Substitutions in a minibinder against RNA 2',3'-cyclic phosphodiesterase

The target is RNA 2',3'-cyclic phosphodiesterase from Aminobacterium.

Target sequence: MSLFIRTFVCVELPEQHRRTLAVTLKSLKKNFSEIKWVSPQTLHLTLKFCGEQSEDTIGCFSSYIKEELQLRRLDPFLITLGSAGAFPSLKRPRTLWIGVTEGGDPLLSLVELVEKAGLRAGVEKEKRIFHPHLTLARIRPGTFVSPQLEEELGRQNFNSLSWKVSSIVLMKSELRPEGAQHTPLETYSL

Starting binder sequence: MIPGLTEKQNKEFLEFARDMVKYIKSKGPSLSQTYFEIFEFAGRLGLKESSKELKKKVDELMQ

This is the structural model for those sequences.
């Protein structure tokens, strides 16, 4: 029986920044406990969600990512986090996130590379505009969202969180009672 | 009804997913990013593994 694995490709944060954001998340959780904030261990920037794929498809996808990276020869680049936001909106938030203020164009280049590899492997291609973001929370319907949340997020200074992206990761996502658990399947150097 | 979720959790899942899908039609994240957020929310509700019904329901909403 073939196994199907939920996968996505992402950029990880350096451990120091993950720890800094963990402190921020702890403070936000204390003040906005109605909201379920993500585990600091799952913080990342998603490049492509691949859904559930067979092991054979994942193997092809992994090989094609390696090939595309060798062909493109993308250099490591700087990312700087930006302002907080929400999808759909701060009036009716379902996800809260941090945007990217520097590094968006090279991130888009990585997304295009990963999409090409995905297409070669038979993974559906994305047609919409990529919006780089780091998810902080996923909000259950019916949750009271204090008006002070927008003010507090506006006061946070994420611009000090900058790092050099030198790899991308193919992740396995497993659903767990406490939330999703992410396990690296492959890491690709730029 | 998604197996593995209670009736209340099913209601919460569907409302979350519907709101995210509605947003994609304006200026929201890509389809890939939207699927990711919806599936990760299912994990937050305690769903241990995907089901055919979960994927089918999300695909129906995306149409």
């Amino acid at each position: 029986m073939s196994l199907f694995i939920r996968t996505f490709v992402c950029v990880e944060l350096p451990e120091q920044h993950r720890r800094t954001l963990a402190v921020t998340l702890k403070s936000l959780k204390k003040n906005f406990s109605e909201i379920k904030w993500v585990s600091p261990q799952t913080l990342h920037l998603t490049l492509k969600f691949c859904g559930e794929q067979s092991e054979d498809t994942i193997g092809c996808f992994s090989s094609y990512i390696k090939e595309e990276l060798q062909l493109r020869r993308l250099d490591p680049f700087l990312i700087t986090l930006g302002s907080a936001g929400a999808f759909p909106s701060l009036k009716r938030p379902r996800t809260l996130w941090i945007g990217v203020t520097e590094g968006g164009d090279p991130l888009l280049s990585l997304v295009e590379l990963v999409e090409k590899a995905g297409l070669r492997a038979g993974v559906e291609k994305e047609k919409r505009i990529f919006h780089p973001h780091l998810t902080l929370a996923r909000i259950r319907p019916g949750t009271f969202v204090s008006p002070q949340l927008e003010e507090e997020l506006g006061r946070q200074n994420f611009n000090s969180l900058s790092w050099k992206v030198s790899s991308i990761v193919l992740m396995k996502s497993e659903l767990r009672p406490e939330g999703a658990q992410h396990t690296p399947l492959e890491t690709y150097s730029l | 009804m998604i197996p593995g979720l209670t009736e209340k959790q099913n209601k919460e899942f569907l409302e979350f997913a519907r709101d995210m899908v509605k947003y994609i039609k304006s200026k929201g994240p890509s389809l890939s990013q939207t699927y990711f957020e919806i599936f990760e929310f299912a994990g937050r509700l305690g769903l241990k593994e995907s089901s055919k019904e979960l994927k089918k329901k999300v695909d129906e909403l995306m149409q």

All structures and outcomes here come from computer predictions of the binding interface, not from measurements.

Is the L47F mutant predicted to hold on to the target more tightly than the starting design?

Result: Seemingly not; its modelled grip stays similar. Leu47, in a binder loop, rests against the target's Leu175, whereas phenylalanine only grazes it. Giving up this hydrophobic packing costs little, which suggests that it is a minor part of the interface. The starting design remains the current lead.

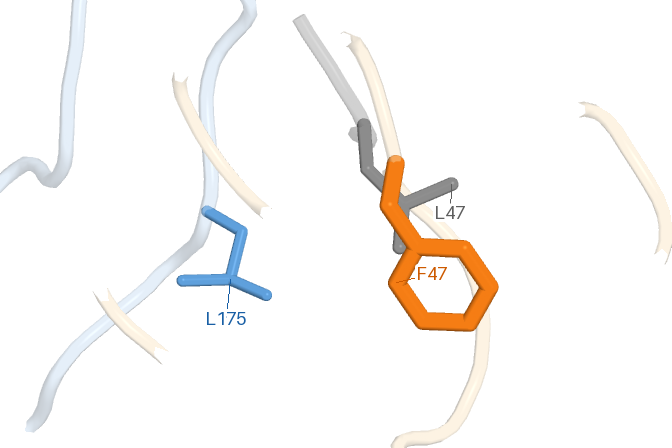
L47F beside the target's Leu175, with the old side chain in gray, the new one in orange and the target in blue. Here and below, any dashes link polar atoms that lie close in one sampled model; some don't hold up in repeat predictions, and the text doesn't count them.

Would ordering K25R give me a better predicted binder than I have now?

Result: No, an equivalent one is expected. Lys25, in the binder's first helix, lies at the edge of contact with the target's Arg128, and so does its replacement. The substitution preserves the positive charge, adds no interaction and is not kept.

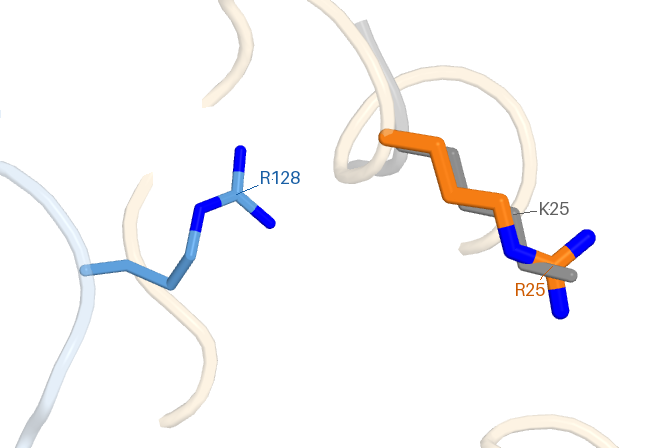
K25R shown with the target's Arg128.

Is the E37F mutant predicted to bind the target less well than the current lead?

Result: Yes, it is expected to bind less well. Glu37, in the binder's second helix, sits against the target's Thr95 and Thr135, hydrogen bonds to His133 and Thr135, and forms a salt bridge with Arg138. The mutant cannot be placed reliably on the target. A bulky ring with no charge or hydrogen-bonding group probably suits this polar site poorly, and Glu37 stays.

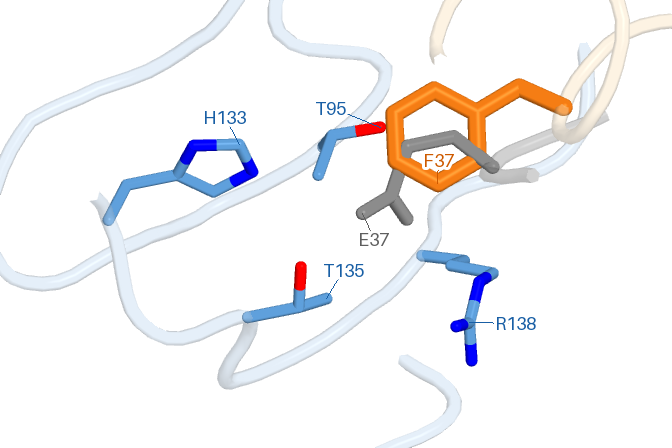
E37F among the target's Thr95, His133, Thr135 and Arg138.

Suppose E37D were introduced into the binder. What would happen to its predicted binding?

Result: Probably little change at all. The shorter aspartate still reaches the target's Thr95 and pairs with Arg138, but loses His133 and Thr135. Elsewhere, binder Glu40 loses its hydrogen bond to target His182, binder Phe41 leaves target Arg138, and binder Ser50 settles against target Glu52. The negative charge appears to matter more than the hydrogen bonds. The current lead is unchanged.

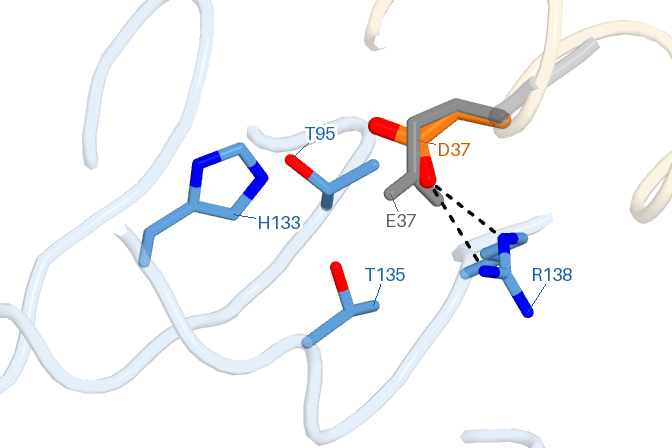
E37D among the target's Thr95, His133, Thr135 and Arg138.

Can I order F16V without worrying about losing predicted binding?

Result: No, computed binding drops. Phe16, in the binder's first helix, nestles against the target's Arg94, Arg138 and Pro141. A flat ring suits both proline and the long side chains of arginine, and the small, branched valine probably cannot span them. The mutant yields no dependable model of the complex and is set aside.

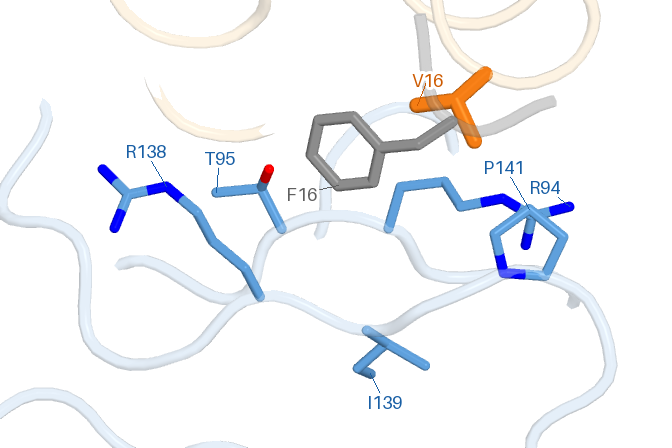
F16V with the target's Arg94, Thr95, Arg138, Ile139 and Pro141.

Does the L31K mutant hold on to the target more tightly in the prediction?

Result: Seemingly yes, its modelled grip tightens. Leu31, at the start of the binder's second helix, lies against the target's Glu126 and Arg128. Lysine gives up that packing but preserves the backbone hydrogen bond to Glu126. No new contact explains the gain, though a positive side chain may suit the nearby glutamate better than a hydrophobic one. This mutant becomes the current lead.

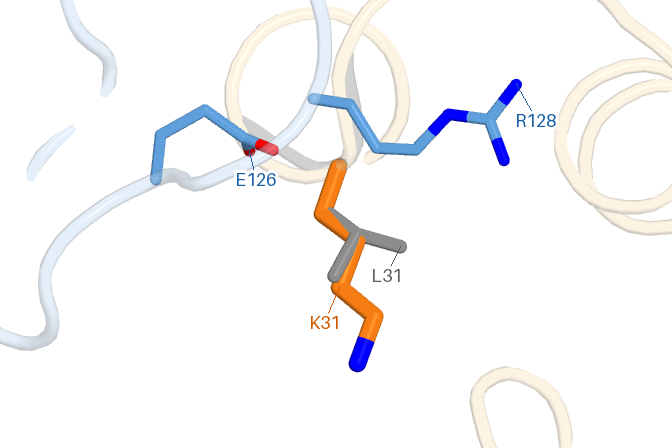
L31K beside the target's Glu126 and Arg128.

Would ordering F41E give me a better predicted binder than the current lead?

Result: No, a far worse one is expected. Phe41, in the binder's second helix, leans on the target's Arg140. Glutamate could in principle pair with that arginine, but no trustworthy bound arrangement emerges. The position seems to need a broad nonpolar surface more than an opposite charge, and Phe41 is retained.

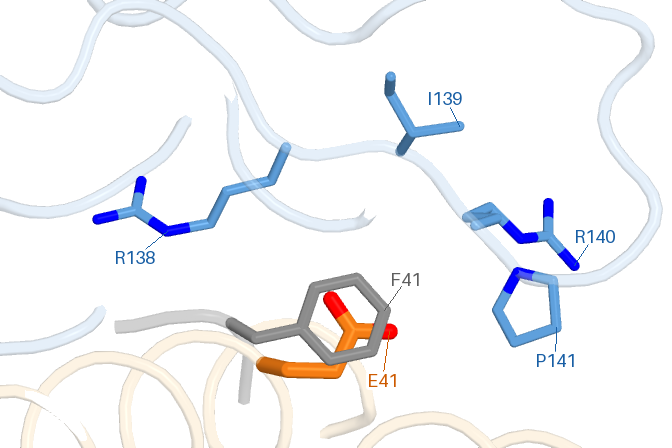
F41E with the target's Arg138, Ile139, Arg140 and Pro141.

Is the F16L mutant expected to bind less well than the current lead?

Result: Yes, predicted binding is much weaker. Leucine keeps binder position 16 hydrophobic but removes the ring that meets the target's Arg94, Arg138 and Pro141. Its own contacts are unknown because the modelled complex is too uncertain. Together with valine, it suggests that hydrophobicity alone is insufficient here. The substitution is dropped.

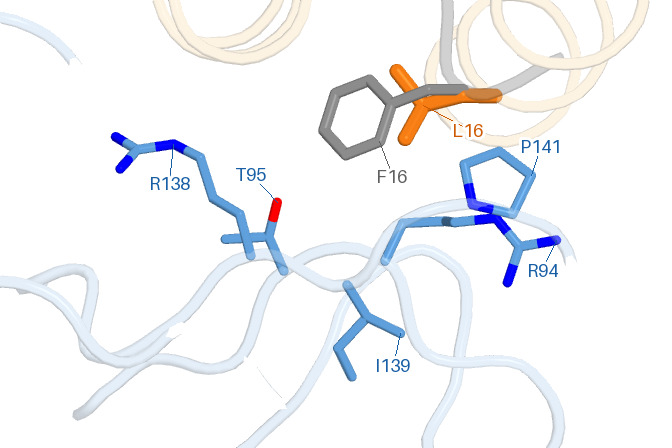
F16L with the target's Arg94, Thr95, Arg138, Ile139 and Pro141.

Suppose the binder carried F36Y. What would happen to its predicted binding?

Result: It would probably weaken. Phe36, in the binder's second helix, fits against an aromatic patch formed by the target's Phe8, His44 and Phe49. Tyrosine keeps these contacts, reaches Thr46 and hydrogen bonds to His44, while binder Glu40 loses its hydrogen bond to target His182. Accommodating the hydroxyl may cost more than its new bond returns. Phe36 stays.

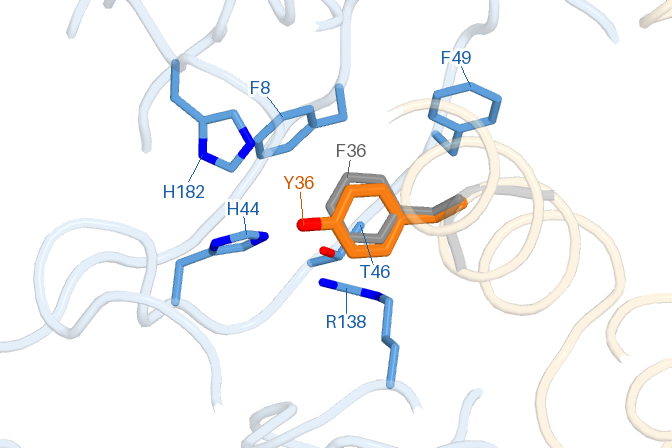
F36Y among the target's Phe8, His44, Thr46, Phe49, Arg138 and His182.

Can I order E12K and expect to lose no binding?

Result: No, predicted binding falls sharply. Glu12, in the binder's first helix, forms a salt bridge with the target's Arg140. With lysine there, the binder finds no convincing position on the target. The likely cause is that reversing the charge turns attraction into repulsion, and the current lead keeps Glu12.

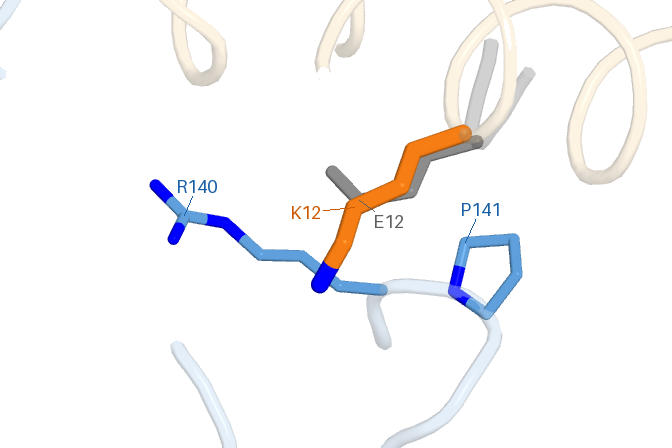
E12K beside the target's Arg140 and Pro141.

Is the F41Y mutant predicted to grip the target more tightly?

Result: Seemingly not; its computed grip loosens. Tyrosine lies against the target's Arg140 just as phenylalanine does, and binder Glu12 gains packing there too. However, binder Glu15 loses its salt bridge to target Arg94, and binder Leu45 and Lys48 part from target Arg140 and Pro177, respectively. The added hydroxyl may shift how the binder sits. The substitution is not carried forward.

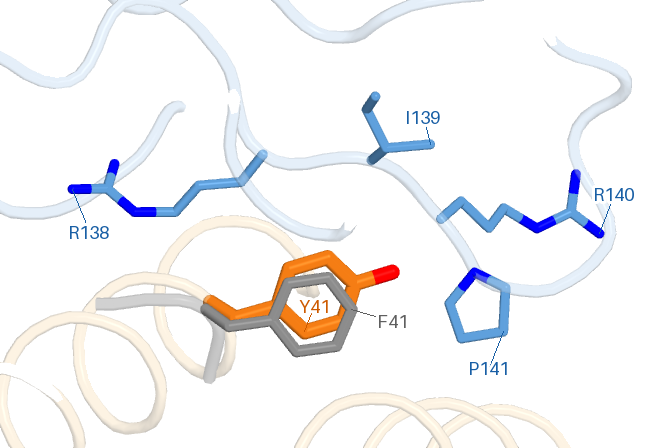
F41Y with the target's Arg138, Ile139, Arg140 and Pro141.

If I ordered E49K, could I expect a better binder than I have now?

Result: No, the prediction is for an equivalent binder. Glutamate and lysine at this binder loop position both just brush the target's Leu175, although in the mutant binder Phe16 also reaches target Thr95. Unlike Glu12, this residue has no charged partner on the target, which probably explains why reversal is tolerated. The current lead stands.

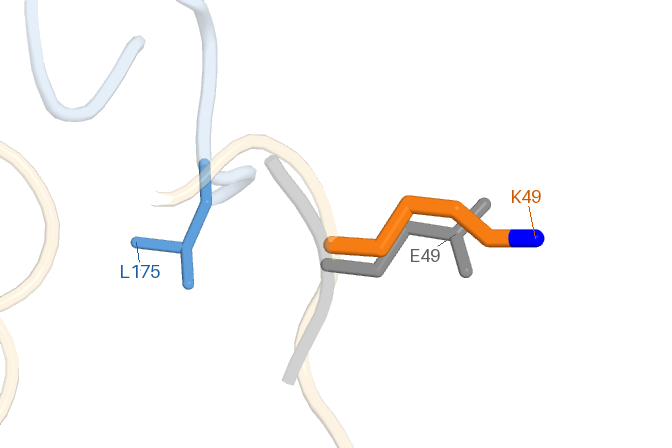
E49K shown with the target's Leu175.

Does the Y23V mutant bind less well than the current lead in the prediction?

Result: No, it is expected to bind better. Tyr23, in the binder's first helix, contacts the target's Phe87 and Pro88, and the smaller valine still meets both. Binder Glu12, Asp19 and Ser32 gain packing against target Pro141, Pro88 and Glu126, respectively, while binder Ile24 loses its backbone hydrogen bond to target Arg128. Less bulk may let the binder settle closer. Y23V joins L31K in the current lead.

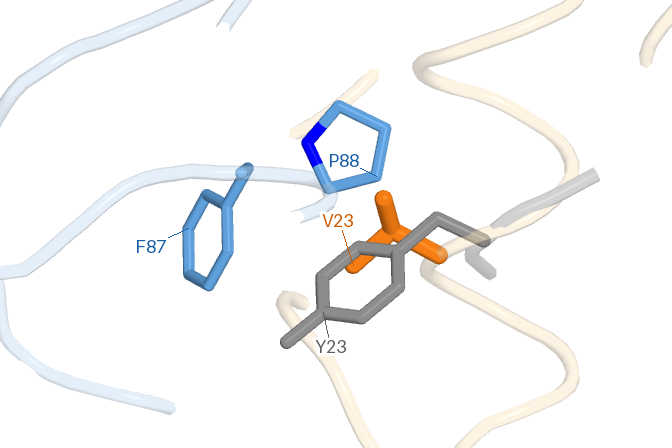
Y23V beside the target's Phe87 and Pro88.

Suppose P29A were introduced. How would predicted binding respond?

Result: It would likely improve. Pro29, in the loop between the binder's first and second helices, touches the target's Phe87, as does alanine. Binder Lys27 now reaches target Ile129, while binder Glu12 and Lys48 move off target Pro141 and Pro177. Removing proline's backbone constraint may let the loop fit more comfortably. The current lead takes on this substitution.

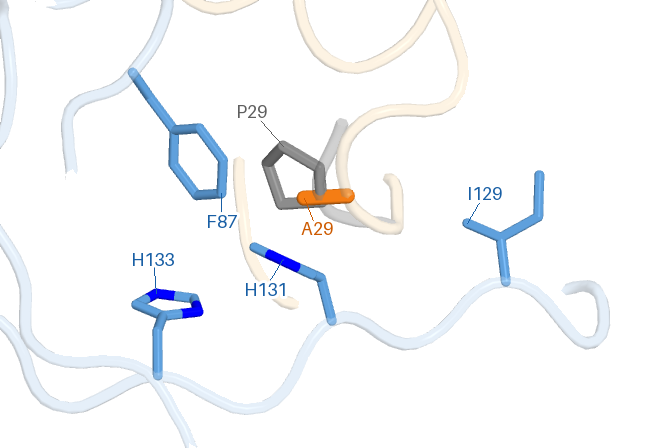
P29A with the target's Phe87, Ile129, His131 and His133.

Can I order F36T without putting predicted binding at risk?

Result: No, a large drop is expected. Where binder Phe36 covers the target's Phe8, His44 and Phe49, threonine reaches only Phe49. Binder Lys27, Ala29 and Gln33 also lose packing against target Ile129, Phe87 and His131, and new contacts from binder Ile24 and Ser32 do not compensate. Given the tyrosine result, this patch seems to favor a ring without a polar group. Phe36 is kept.

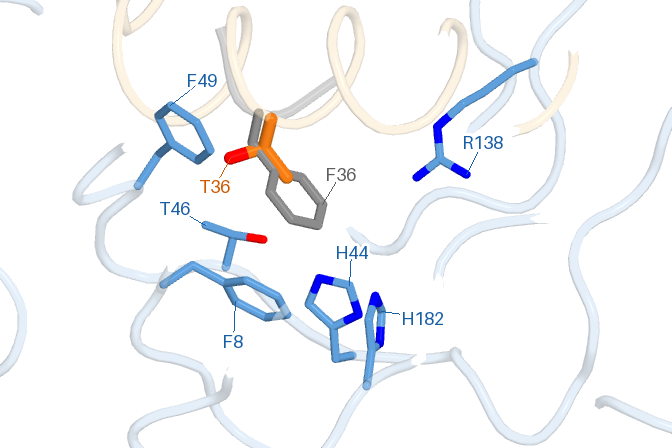
F36T among the target's Phe8, His44, Thr46, Phe49, Arg138 and His182.

Is the E37G mutant expected to hold the target more tightly?

Result: Seemingly not; its predicted grip loosens greatly. Glycine removes the binder side chain that meets the target's Thr95, hydrogen bonds to Thr135 and pairs with Arg138, and no reliable complex is obtained. Loss of the charge would fit the phenylalanine and aspartate results, and glycine may also destabilize the helix. Glu37 remains.

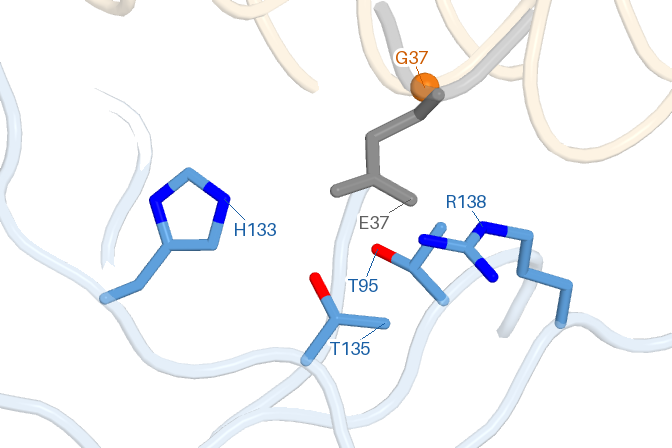
E37G laid onto the earlier design's pose, with the target's Thr95, His133, Thr135 and Arg138.

Would ordering R44Y get me a better predicted binder?

Result: No, a worse one is expected. Arg44, in the binder's second helix, rests on the target's Lys36, close to the positive charges of both Lys36 and Arg138. Tyrosine removes that apparent repulsion, lying against Arg138 and hydrogen bonding to it. Yet binder Lys27, Ala29 and Gln33 lose packing against target Ile129, Phe87 and His131, while binder Ile24, Lys27 and Ser30 make new contacts. This distant rearrangement may outweigh the local gain, and Arg44 stays.

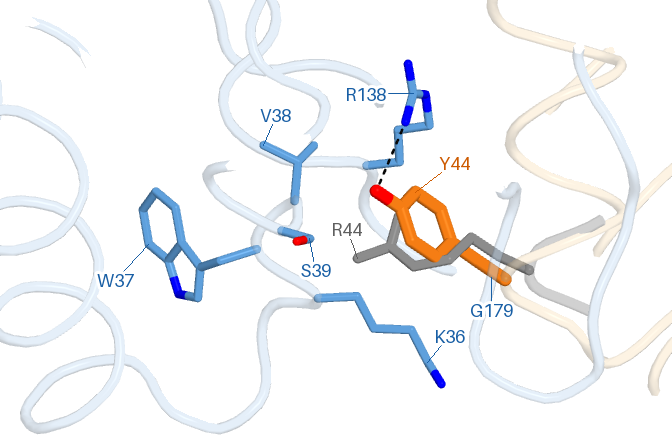
R44Y with the target's Lys36, Trp37, Val38, Ser39, Arg138 and Gly179.

Is the F16W mutant predicted to bind less well than the current lead?

Result: Yes, computed binding is far weaker. Binder Phe16 now contacts the target's Arg94, Arg138, Ile139 and Pro141. Tryptophan trades packing against Ile139 for Thr95 and hydrogen bonds to the backbones of Arg94 and Ile139, while binder Lys27 leaves target Ile129. The contacts do not readily explain so large a loss, though the larger ring may strain a site suited to phenylalanine. The substitution is not kept.

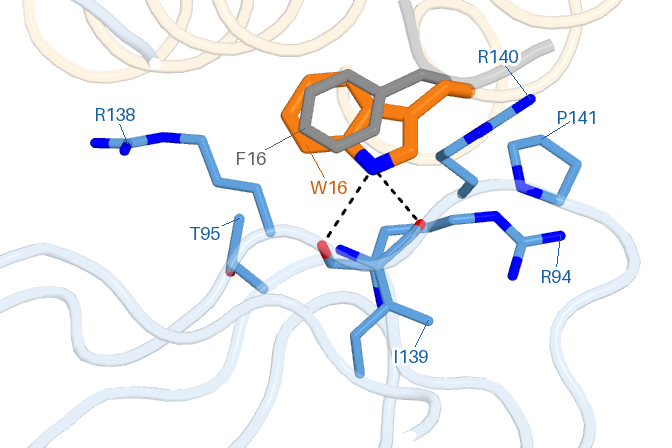
F16W with the target's Arg94, Thr95, Arg138, Ile139, Arg140 and Pro141.

The best design overall carries Y23V, P29A and L31K. It is predicted to bind far better than the starting design, and its interface is modelled with confidence.

Final binder sequence: MIPGLTEKQNKEFLEFARDMVKVIKSKGASKSQTYFEIFEFAGRLGLKESSKELKKKVDELMQ

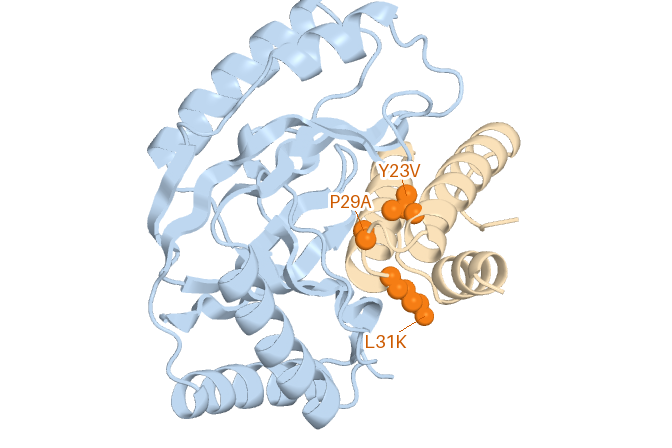
The whole final complex, with the target in pale blue, the binder in pale orange and the side chains changed by Y23V, P29A and L31K as orange spheres.

The predictions favor a binder that meets this target's arginines with both acids and aromatic rings. Binder position 12 favors an acid facing target Arg140, and position 37 an acid facing target Arg138, where glutamate and aspartate serve about equally. Phenylalanine is preferred at binder position 16, against target Arg94, Arg138 and Pro141; at 41, against target Arg140; and at 36, against target Phe8, His44 and Phe49. Binder Glu15 and Asp19 also pair with target Arg92 and Arg94, and binder Glu40 hydrogen bonds to target Ser173 and His182, though no mutant tests these positions.

Around this core, the predictions favor the binder's compact Val23 and Ala29 beside target Phe87, and Lys31, which in the final model forms a salt bridge with target Glu124. Binder positions 25, 47 and 49 tolerate the substitutions tried without benefit. The changes to avoid are reversing the charge at binder position 12, removing it at 37, putting tyrosine at 44, and exchanging the key phenylalanines for smaller, larger or more polar side chains, even when the replacement offers a new hydrogen bond.